# Designing a minibinder for ribonuclease P protein subunit p30

The target is ribonuclease P protein subunit p30: MAAFADLDLRAGSDLKALRGLVETAAHLGYSVVAINHIVDFKEKKREIEKPIAVSELFTTLPIVQGKSRPIKILTRLTIIVTDPAHCNVLRATSSRVRLYDIVAVFPKTEKLFHVACTHLDVDLVCITVTEKLPFYFKRPPVNVAIERGLGFELVYGPAIRDATMRRYTISNALNLMQICKGKNVILSSAAERPLEIRGPYDVANLGLLFGLSENDGKAAVSTNCRAVFLHGETRKTAFGIISTVKKPRPSEADDESLPVCKKAKCEG

The starting binder is: GSSFFERLSSVLRRFLRWLINSFGFDEEDFSFLEKEGFERALKAFDSDLSDEELEEIYKMFVKKYKKKKS

Computed backbone of the complex, before any changes:
């Protein structure tokens, strides 16, 4: 049985609202959810906060409807970027970014979309659904993102709330599908309230209206979502290995490999 | 016969009701639905429909709900 996921639950820091979203997702049969922390660096005082601790939400995790297993709660960071300098937080030196299970970028220009697809160390690329696309999709950067294992996220929550956003969501989704051919697409709620979450089969079928095949629609709420959070797990593991190798050992005698100076200056 | 078109009309109504109730669609949104997506979603909604029945339902949909563009 495919494990269903909703990787975009939004309620800010309101713990009561977050609990309701997670409980509703579990009741609808979602096995995995991600709490989405959104940062827009156009705002003067935005810092990357630590992700919410799951123990603050639940002492006992909700059980997924129809299964004997509790829901898995992931943390996700989404960075809205309008300027190349905003991407600097994604460089390897940011310890707070590394705490998130999923890192997504929401690029607002064609140049930044290209950079996200080809270079940025992220798991997921968000697609504009609430207004006219700010740029046209091109096959080369999209194909590179697919080869790198990145997901493309379309959210349906705004479409439930607003008719104009609904029309842009449908139009922008169809434009994306012309280029990506339905590959690596995920569908997420972007839900702010429990009533905005739809069952996974309904969401998969909505994907057919967005230009997905039946198989890609089901994948967009299941296996493609799993690929995204496994990509995030690999990113965290590879970074940890690199960081460990970079740090010199305090043991002085065994570090003869090349740098003799390791030691004259710093003790470690 | 008439029961054939009544059955297909009933399927169309239930499909559109699903769009309205689940995702908030209105009649203006229906003008954005492309034929291929409509038929794929409708086939998933009622898997017993033949390709000919899908085409007929789409014709009903266009006639009744996709008004001339203004």

All structures and binding outcomes here come from computation, not measurement.

## Around the target's Leu209, Arg166 and Arg198

If the binder adopts Phe38→Val, is the swap worth keeping? Yes, predicted binding improves. Position 38 lies in the binder's third helix, where phenylalanine and valine alike only graze the target's Leu209. The large aromatic ring appears unnecessary, though the contacts do not explain why valine does better. Val38 is carried forward.

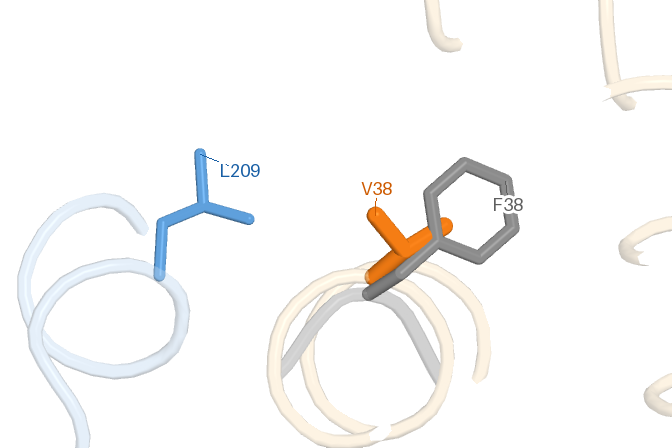
Phe38→Val beside the target's Leu209, with the old side chain in gray, the new one in orange and the target in blue. Only one of the repeated predictions is pictured each time, with dashes for its possible hydrogen bonds; the description keeps to bonds found in a majority of the models.

How does Asp29→Leu with Leu33→Asn rate: helpful, harmful or neutral? Very harmful to predicted binding. Asp29, in the binder's second helix, forms salt bridges with the target's Arg166 and Arg167, while loop residue Leu33 brushes the target's Ile170 and Leu209. After the swaps, the binder cannot be placed reliably. Leucine has no charge to offer the arginines, a plausible cause, but the polar asparagine may contribute. Neither swap is kept.

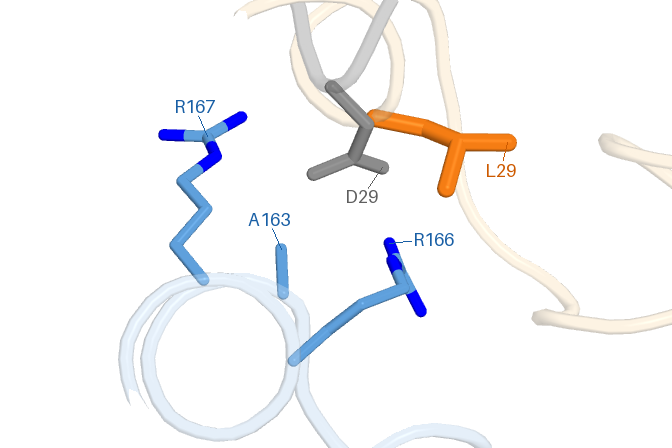
Asp29→Leu, laid onto the earlier design's pose, with the target's Ala163, Arg166 and Arg167.

Does Ser22→Thr with Lys66→Leu help or hurt? It helps predicted binding. In the binder's first helix, Thr22 retains serine's backbone hydrogen bond to the target's Arg198 and, with an extra methyl group, now rests against Arg198 and Asp202. The binder's Phe15 also gains contact with the target's Leu209, and its Trp18 with Leu206 and Leu209. Loop position 66 has no lasting target contact before or after, so threonine is the likelier contributor, though its effect is not isolated. Both swaps stay.

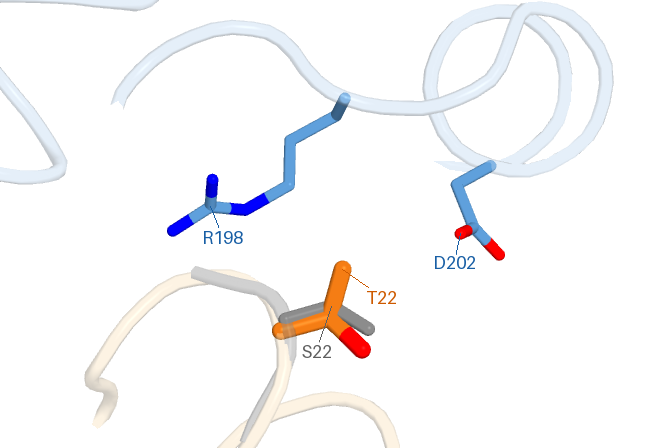
Ser22→Thr with the target's Arg198 and Asp202.

## The target's Arg167 and the stretch from Asp202 to Ser213

Where does the design with Phe32→Asp and Arg40→Tyr land relative to the best design so far? Far below it in predicted binding. The binder's Phe32, in the second helix, lies against the target's Arg167, whereas aspartate only skims Arg167, Ile170 and Leu174 and forms no salt bridge. In the third helix, Arg40 hydrogen-bonds to the target's backbone at Leu208 and Leu212; tyrosine touches Leu208 and Ser213 without those bonds. Either loss could matter, and both swaps are dropped.

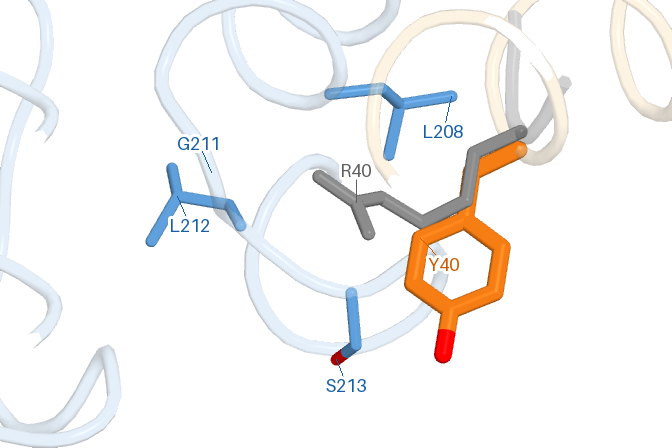
Arg40→Tyr with the target's Leu208, Gly211, Leu212 and Ser213.

Weaker or stronger: the binder with Asp26→Tyr and Asp29→Ile? Much weaker, by prediction. In the best design so far, loop residue Asp26 lightly touches the target's Arg166, and Asp29 forms a salt bridge with it. Without these acids, no dependable binding arrangement emerges. Both designs that make position 29 hydrophobic fare this way, suggesting that the target's arginines need a negative partner, although each includes another swap. The aspartates stay.

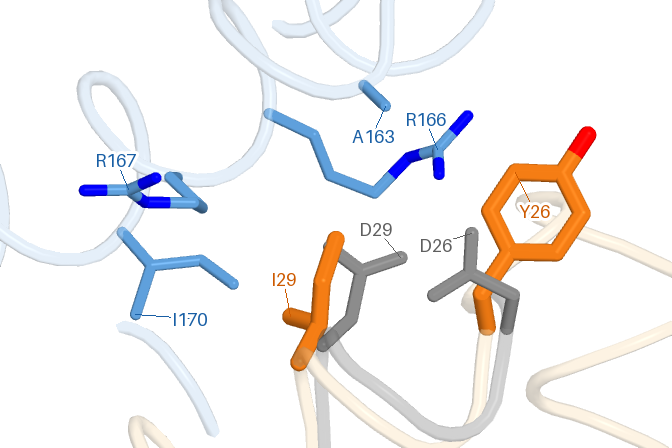
Asp29→Ile and Asp26→Tyr with the target's Ala163, Arg166, Arg167 and Ile170.

Does Trp18→His with Val38→Leu improve recognition of the target? No, predicted recognition worsens. Trp18, in the binder's first helix, hydrogen-bonds to the target's Asp202 and spreads across Asp202, Asn205, Leu206 and Leu209. The smaller histidine keeps the bond but gives up the packing. Leu38, like valine, merely grazes the target's Leu209. The lost ring surface is the more evident explanation, though leucine could share the blame. Neither swap is retained.

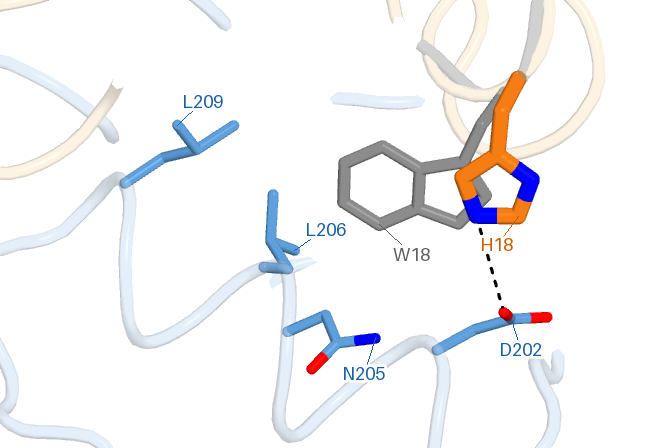
Trp18→His with the target's Asp202, Asn205, Leu206 and Leu209.

## The binder's loops and the start of its third helix

Would Gly37→Leu be worth adopting? No, predicted binding declines sharply. Gly37, in the binder's third helix, sits just within reach of the target's Leu208 and Leu209. Leucine makes fuller contact, with Leu174 and Leu209, but the binder's Phe15, Leu33 and Glu34 lose their respective contacts with the target's Leu209, Ile170 and Leu174. A side chain here may wedge the surfaces apart even when its chemistry suits the hydrophobic surroundings. Glycine stays.

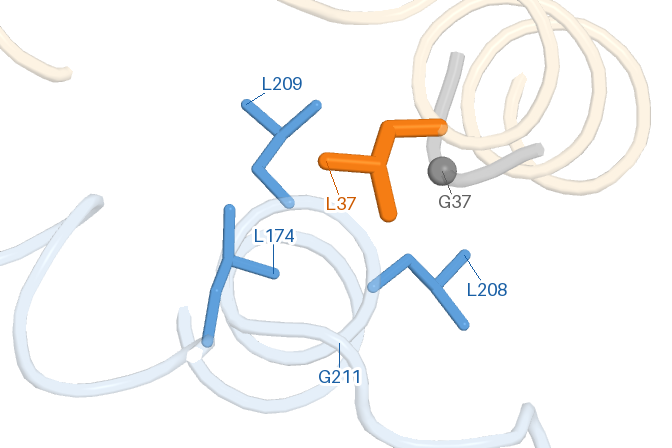
Gly37→Leu with the target's Leu174, Leu208, Leu209 and Gly211.

Is Gly24→Glu with Val38→Tyr helpful, harmful or neutral? Severely harmful, in the prediction. The binder's Gly24 sits in a loop and makes a backbone hydrogen bond to the target's Arg166, while Val38 brushes the target's Leu209. The altered binder's placement is too uncertain to assign new contacts. The loop may need glycine's backbone freedom, or tyrosine may fit poorly at position 38; this design cannot tell the two apart. Both swaps are discarded.

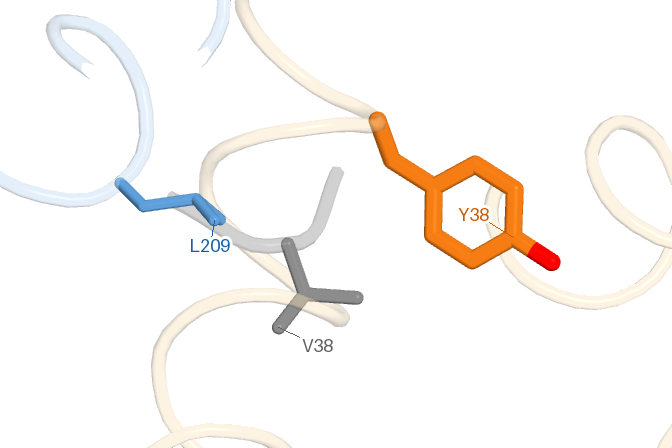
Val38→Tyr, laid onto the earlier design's pose, beside the target's Leu209.

Does Glu34→Thr help or hurt? It helps modelled binding. This binder loop residue leans on the target's Leu174 both before and after. A short, uncharged side chain with a methyl group may be a better neighbor for leucine than glutamate is. The contacts themselves show no gain, however, and the binder's Trp18 even loses touch with the target's Leu206. Thr34 joins the best design so far.

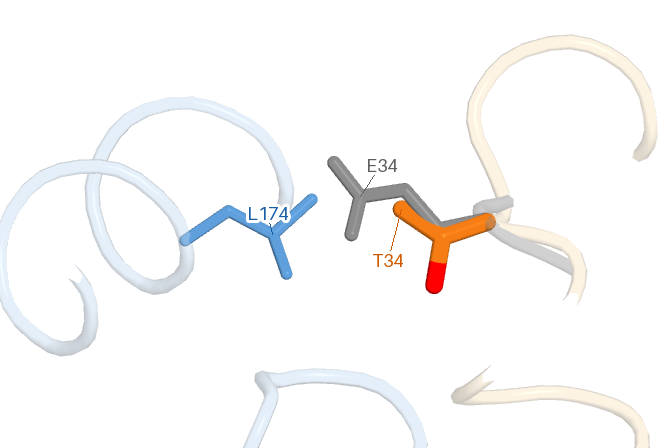
Glu34→Thr beside the target's Leu174.

## Between the target's arginines and leucines

Where does Glu28→Asp with Ala41→Gly land against the best design so far? Below it in predicted binding. Glu28, in the binder's second helix, forms a salt bridge with the target's Arg167; aspartate has the same charge but less reach and makes no lasting contact. In the third helix, Ala41 rests on the target's Leu209, whereas glycine only skims Leu208. The binder's Gly24 also loses its hydrogen bond to the target's Arg166. Either shortening could be responsible, and neither is kept.

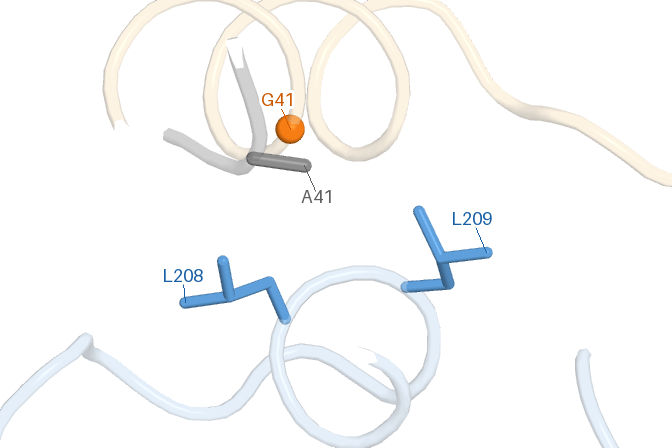
Ala41→Gly with the target's Leu208 and Leu209.

Is binding weaker or stronger with Phe25→Trp and Glu28→Lys? It is predicted to be weaker. The binder's loop residue Phe25 touches the target's Arg166 and Ile170, and tryptophan extends that footprint to Leu206 and Leu209. Lys28, however, loses the salt bridge to the target's Arg167, as does the binder's Asp26. Reversing a charge near arginine may outweigh the added packing, or the larger ring may itself be disruptive. Phe25 and Glu28 stay.

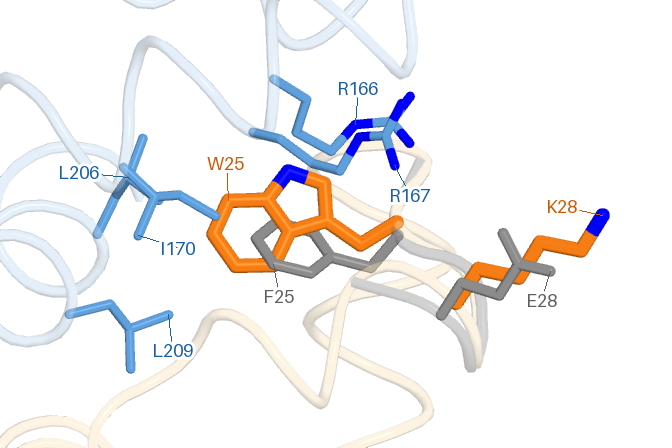
Phe25→Trp and Glu28→Lys with the target's Arg166, Arg167, Ile170, Leu206 and Leu209.

Does Gly37→Ser confer better recognition? No, predicted recognition worsens greatly. Serine presses against the target's Leu209, which glycine only grazes. Meanwhile the binder's Thr22 and Phe25 lose their packing against the target's Arg198 and Ile170, respectively, and Gly24 loses its hydrogen bond. Since small, polar serine and large, nonpolar leucine each do serious harm alone, this position probably has no room for a side chain or needs a backbone shape that favors glycine. Gly37 is retained.

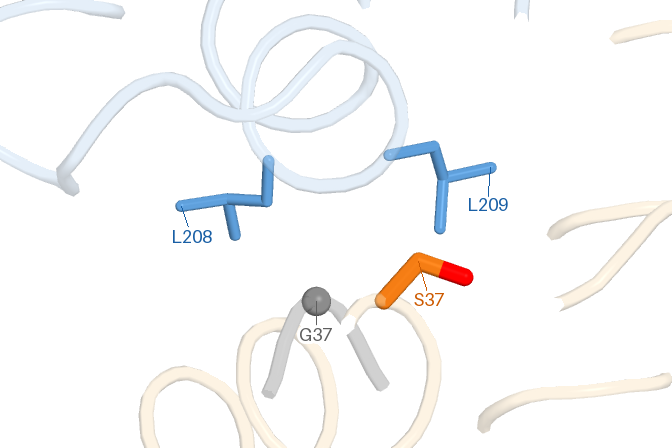
Gly37→Ser with the target's Leu208 and Leu209.

If Phe32→Gln and Ala41→Met are adopted, are they worth keeping? No, computed binding declines. Gln32 preserves phenylalanine's contact with the target's Arg167, hydrogen-bonds to its backbone and reaches Ile170. Met41 adds the target's Asn205 and Leu208 to alanine's contact with Leu209. These gains do not explain the decline. Burying a polar amide or accommodating a long side chain at position 41 may carry a cost. Both swaps are set aside.

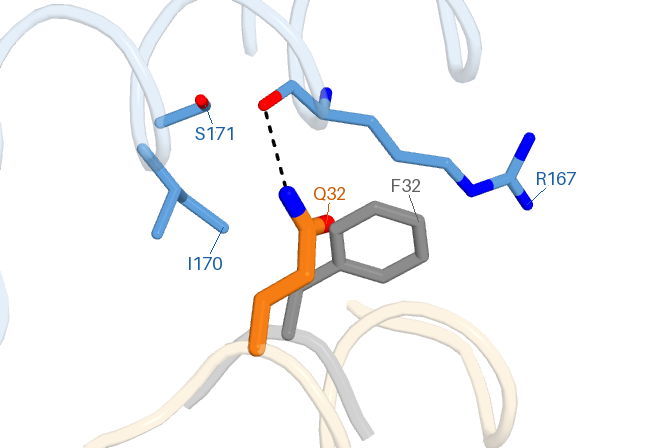
Phe32→Gln with the target's Arg167, Ile170 and Ser171.

How does Leu33→Tyr rate: helpful, harmful or neutral? About neutral for predicted binding. In this binder loop, tyrosine keeps leucine's contact with the target's Leu209 and adds Ile170. Elsewhere, the binder's Phe23 trades the target's Arg198 and Asp202 for Ala159 and Arg166, and its Gly24 loses the backbone hydrogen bond. The ring seems to be accommodated, with gains and losses roughly cancelling. Leu33 remains in the best design so far.

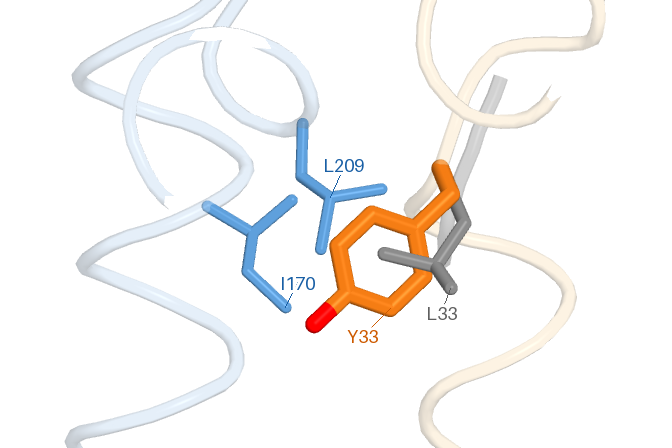
Leu33→Tyr with the target's Ile170 and Leu209.

## The binder's first helix and beyond

Does Thr22→Trp with Arg40→Trp help or hurt? It hurts predicted binding badly. The binder's Thr22 fits against the target's Arg198 and Asp202, while its Arg40 lies along the target's Leu208 and hydrogen-bonds to the backbone of Leu212. With both tryptophans, there is no trustworthy placement on the target. Position 22 may be too cramped for the ring, and tryptophan at 40 lacks arginine's flexible reach, but either swap could dominate. Neither is carried forward.

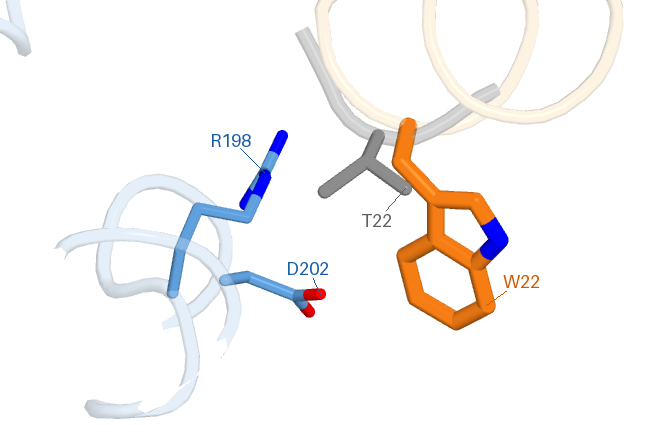
Thr22→Trp, laid onto the earlier design's pose, with the target's Arg198 and Asp202.

Where does the design with Leu19→Ala and Phe32→Met land relative to the best design so far? Above it in predicted binding. Leu19, in the binder's first helix, only brushes the target's Leu209, and alanine has no lasting contact. Met32 keeps phenylalanine's contact with the target's Arg167 and adds Ile170 and Ser171. The binder's Phe23, Phe25 and Asp29 also gain contacts with the target's Tyr156, Leu209 and Ile170, respectively. Flexible, nonpolar methionine may follow this surface better than a rigid ring, or the smaller Ala19 may let its neighbors settle. Both swaps are kept.

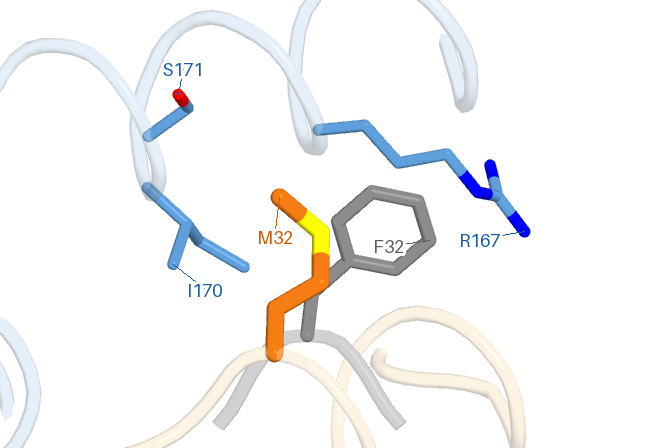
Phe32→Met with the target's Arg167, Ile170 and Ser171.

Weaker or stronger: the binder with Phe4→Tyr? Neither; predicted binding is about the same. Position 4 belongs to the binder's first helix, but neither ring engages the target consistently, so the added hydroxyl has no evident partner there. Phe4 stays.

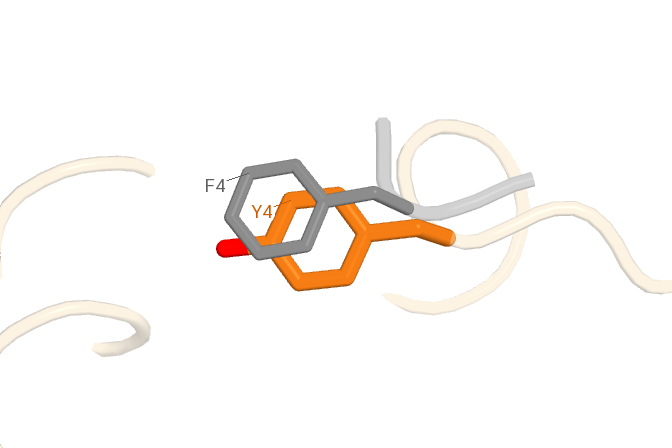
Phe4→Tyr, with no target residue close enough to be drawn.

Does Lys67→Gly improve recognition of the target? No, predicted recognition is essentially unaffected. This loop position near the binder's C-terminus makes no sustained target contact as lysine or glycine, which is probably why removing the charged side chain matters so little. The swap is not adopted.

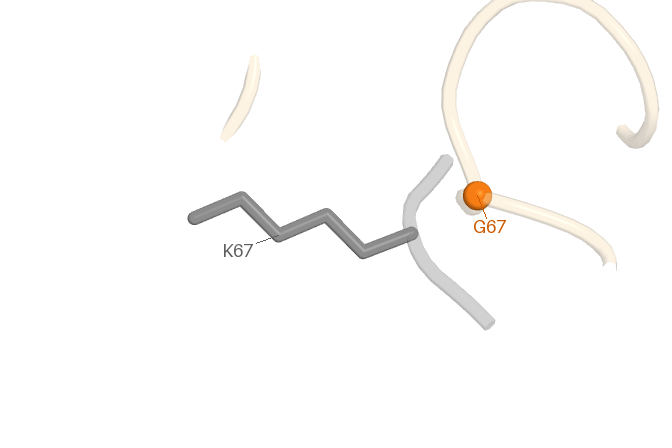
Lys67→Gly, with no target residue near enough to appear.

## The whole interface

The best design overall carries Leu19→Ala, Ser22→Thr, Phe32→Met, Glu34→Thr, Phe38→Val and Lys66→Leu. Its predicted binding is far better than that of the starting binder, and its interface is modelled with confidence.

Its sequence is: GSSFFERLSSVLRRFLRWAINTFGFDEEDFSMLTKEGVERALKAFDSDLSDEELEEIYKMFVKKYLKKKS

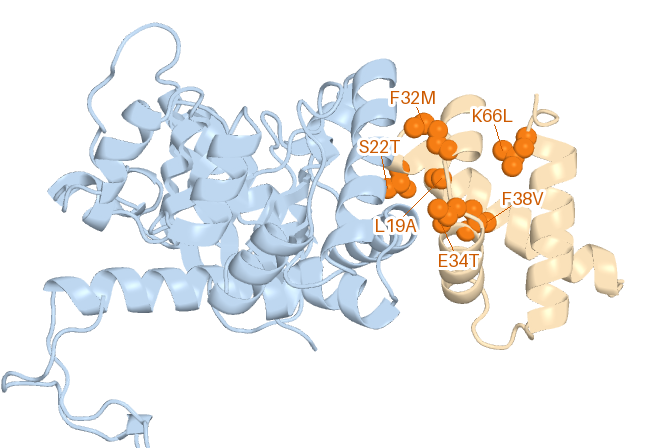
The final complex, with the target in pale blue, the binder in pale orange and the side chains that differ from the start as orange spheres.

The predictions favor acidic side chains facing the target's Arg166 and Arg167, supplied by the binder's Asp26, Glu28 and Asp29. Designs that remove, shorten or reverse these acids all fare worse, though each involves a pair of swaps.

They also favor a nonpolar surface over the target's Ile170, Leu206 and Leu209. The binder's aromatic Phe15, Trp18, Phe23 and Phe25 provide much of it, with Trp18 also hydrogen-bonding to the target's Asp202. Leucine or tyrosine at binder position 33 and a small alanine at 41 add to this surface, as does Met32, which is favored in company with Ala19.

Around these contacts, the predictions prefer compact binder residues, namely Thr22, Thr34 and Val38, along with Arg40 reaching the target's backbone at Leu212. They argue most directly against replacing the binder's Gly37. On the less certain evidence of paired swaps, they also discourage replacing Gly24, shrinking Trp18 or putting large rings at positions 22 and 40. Added contact at one position is favored only when the binder as a whole still fits.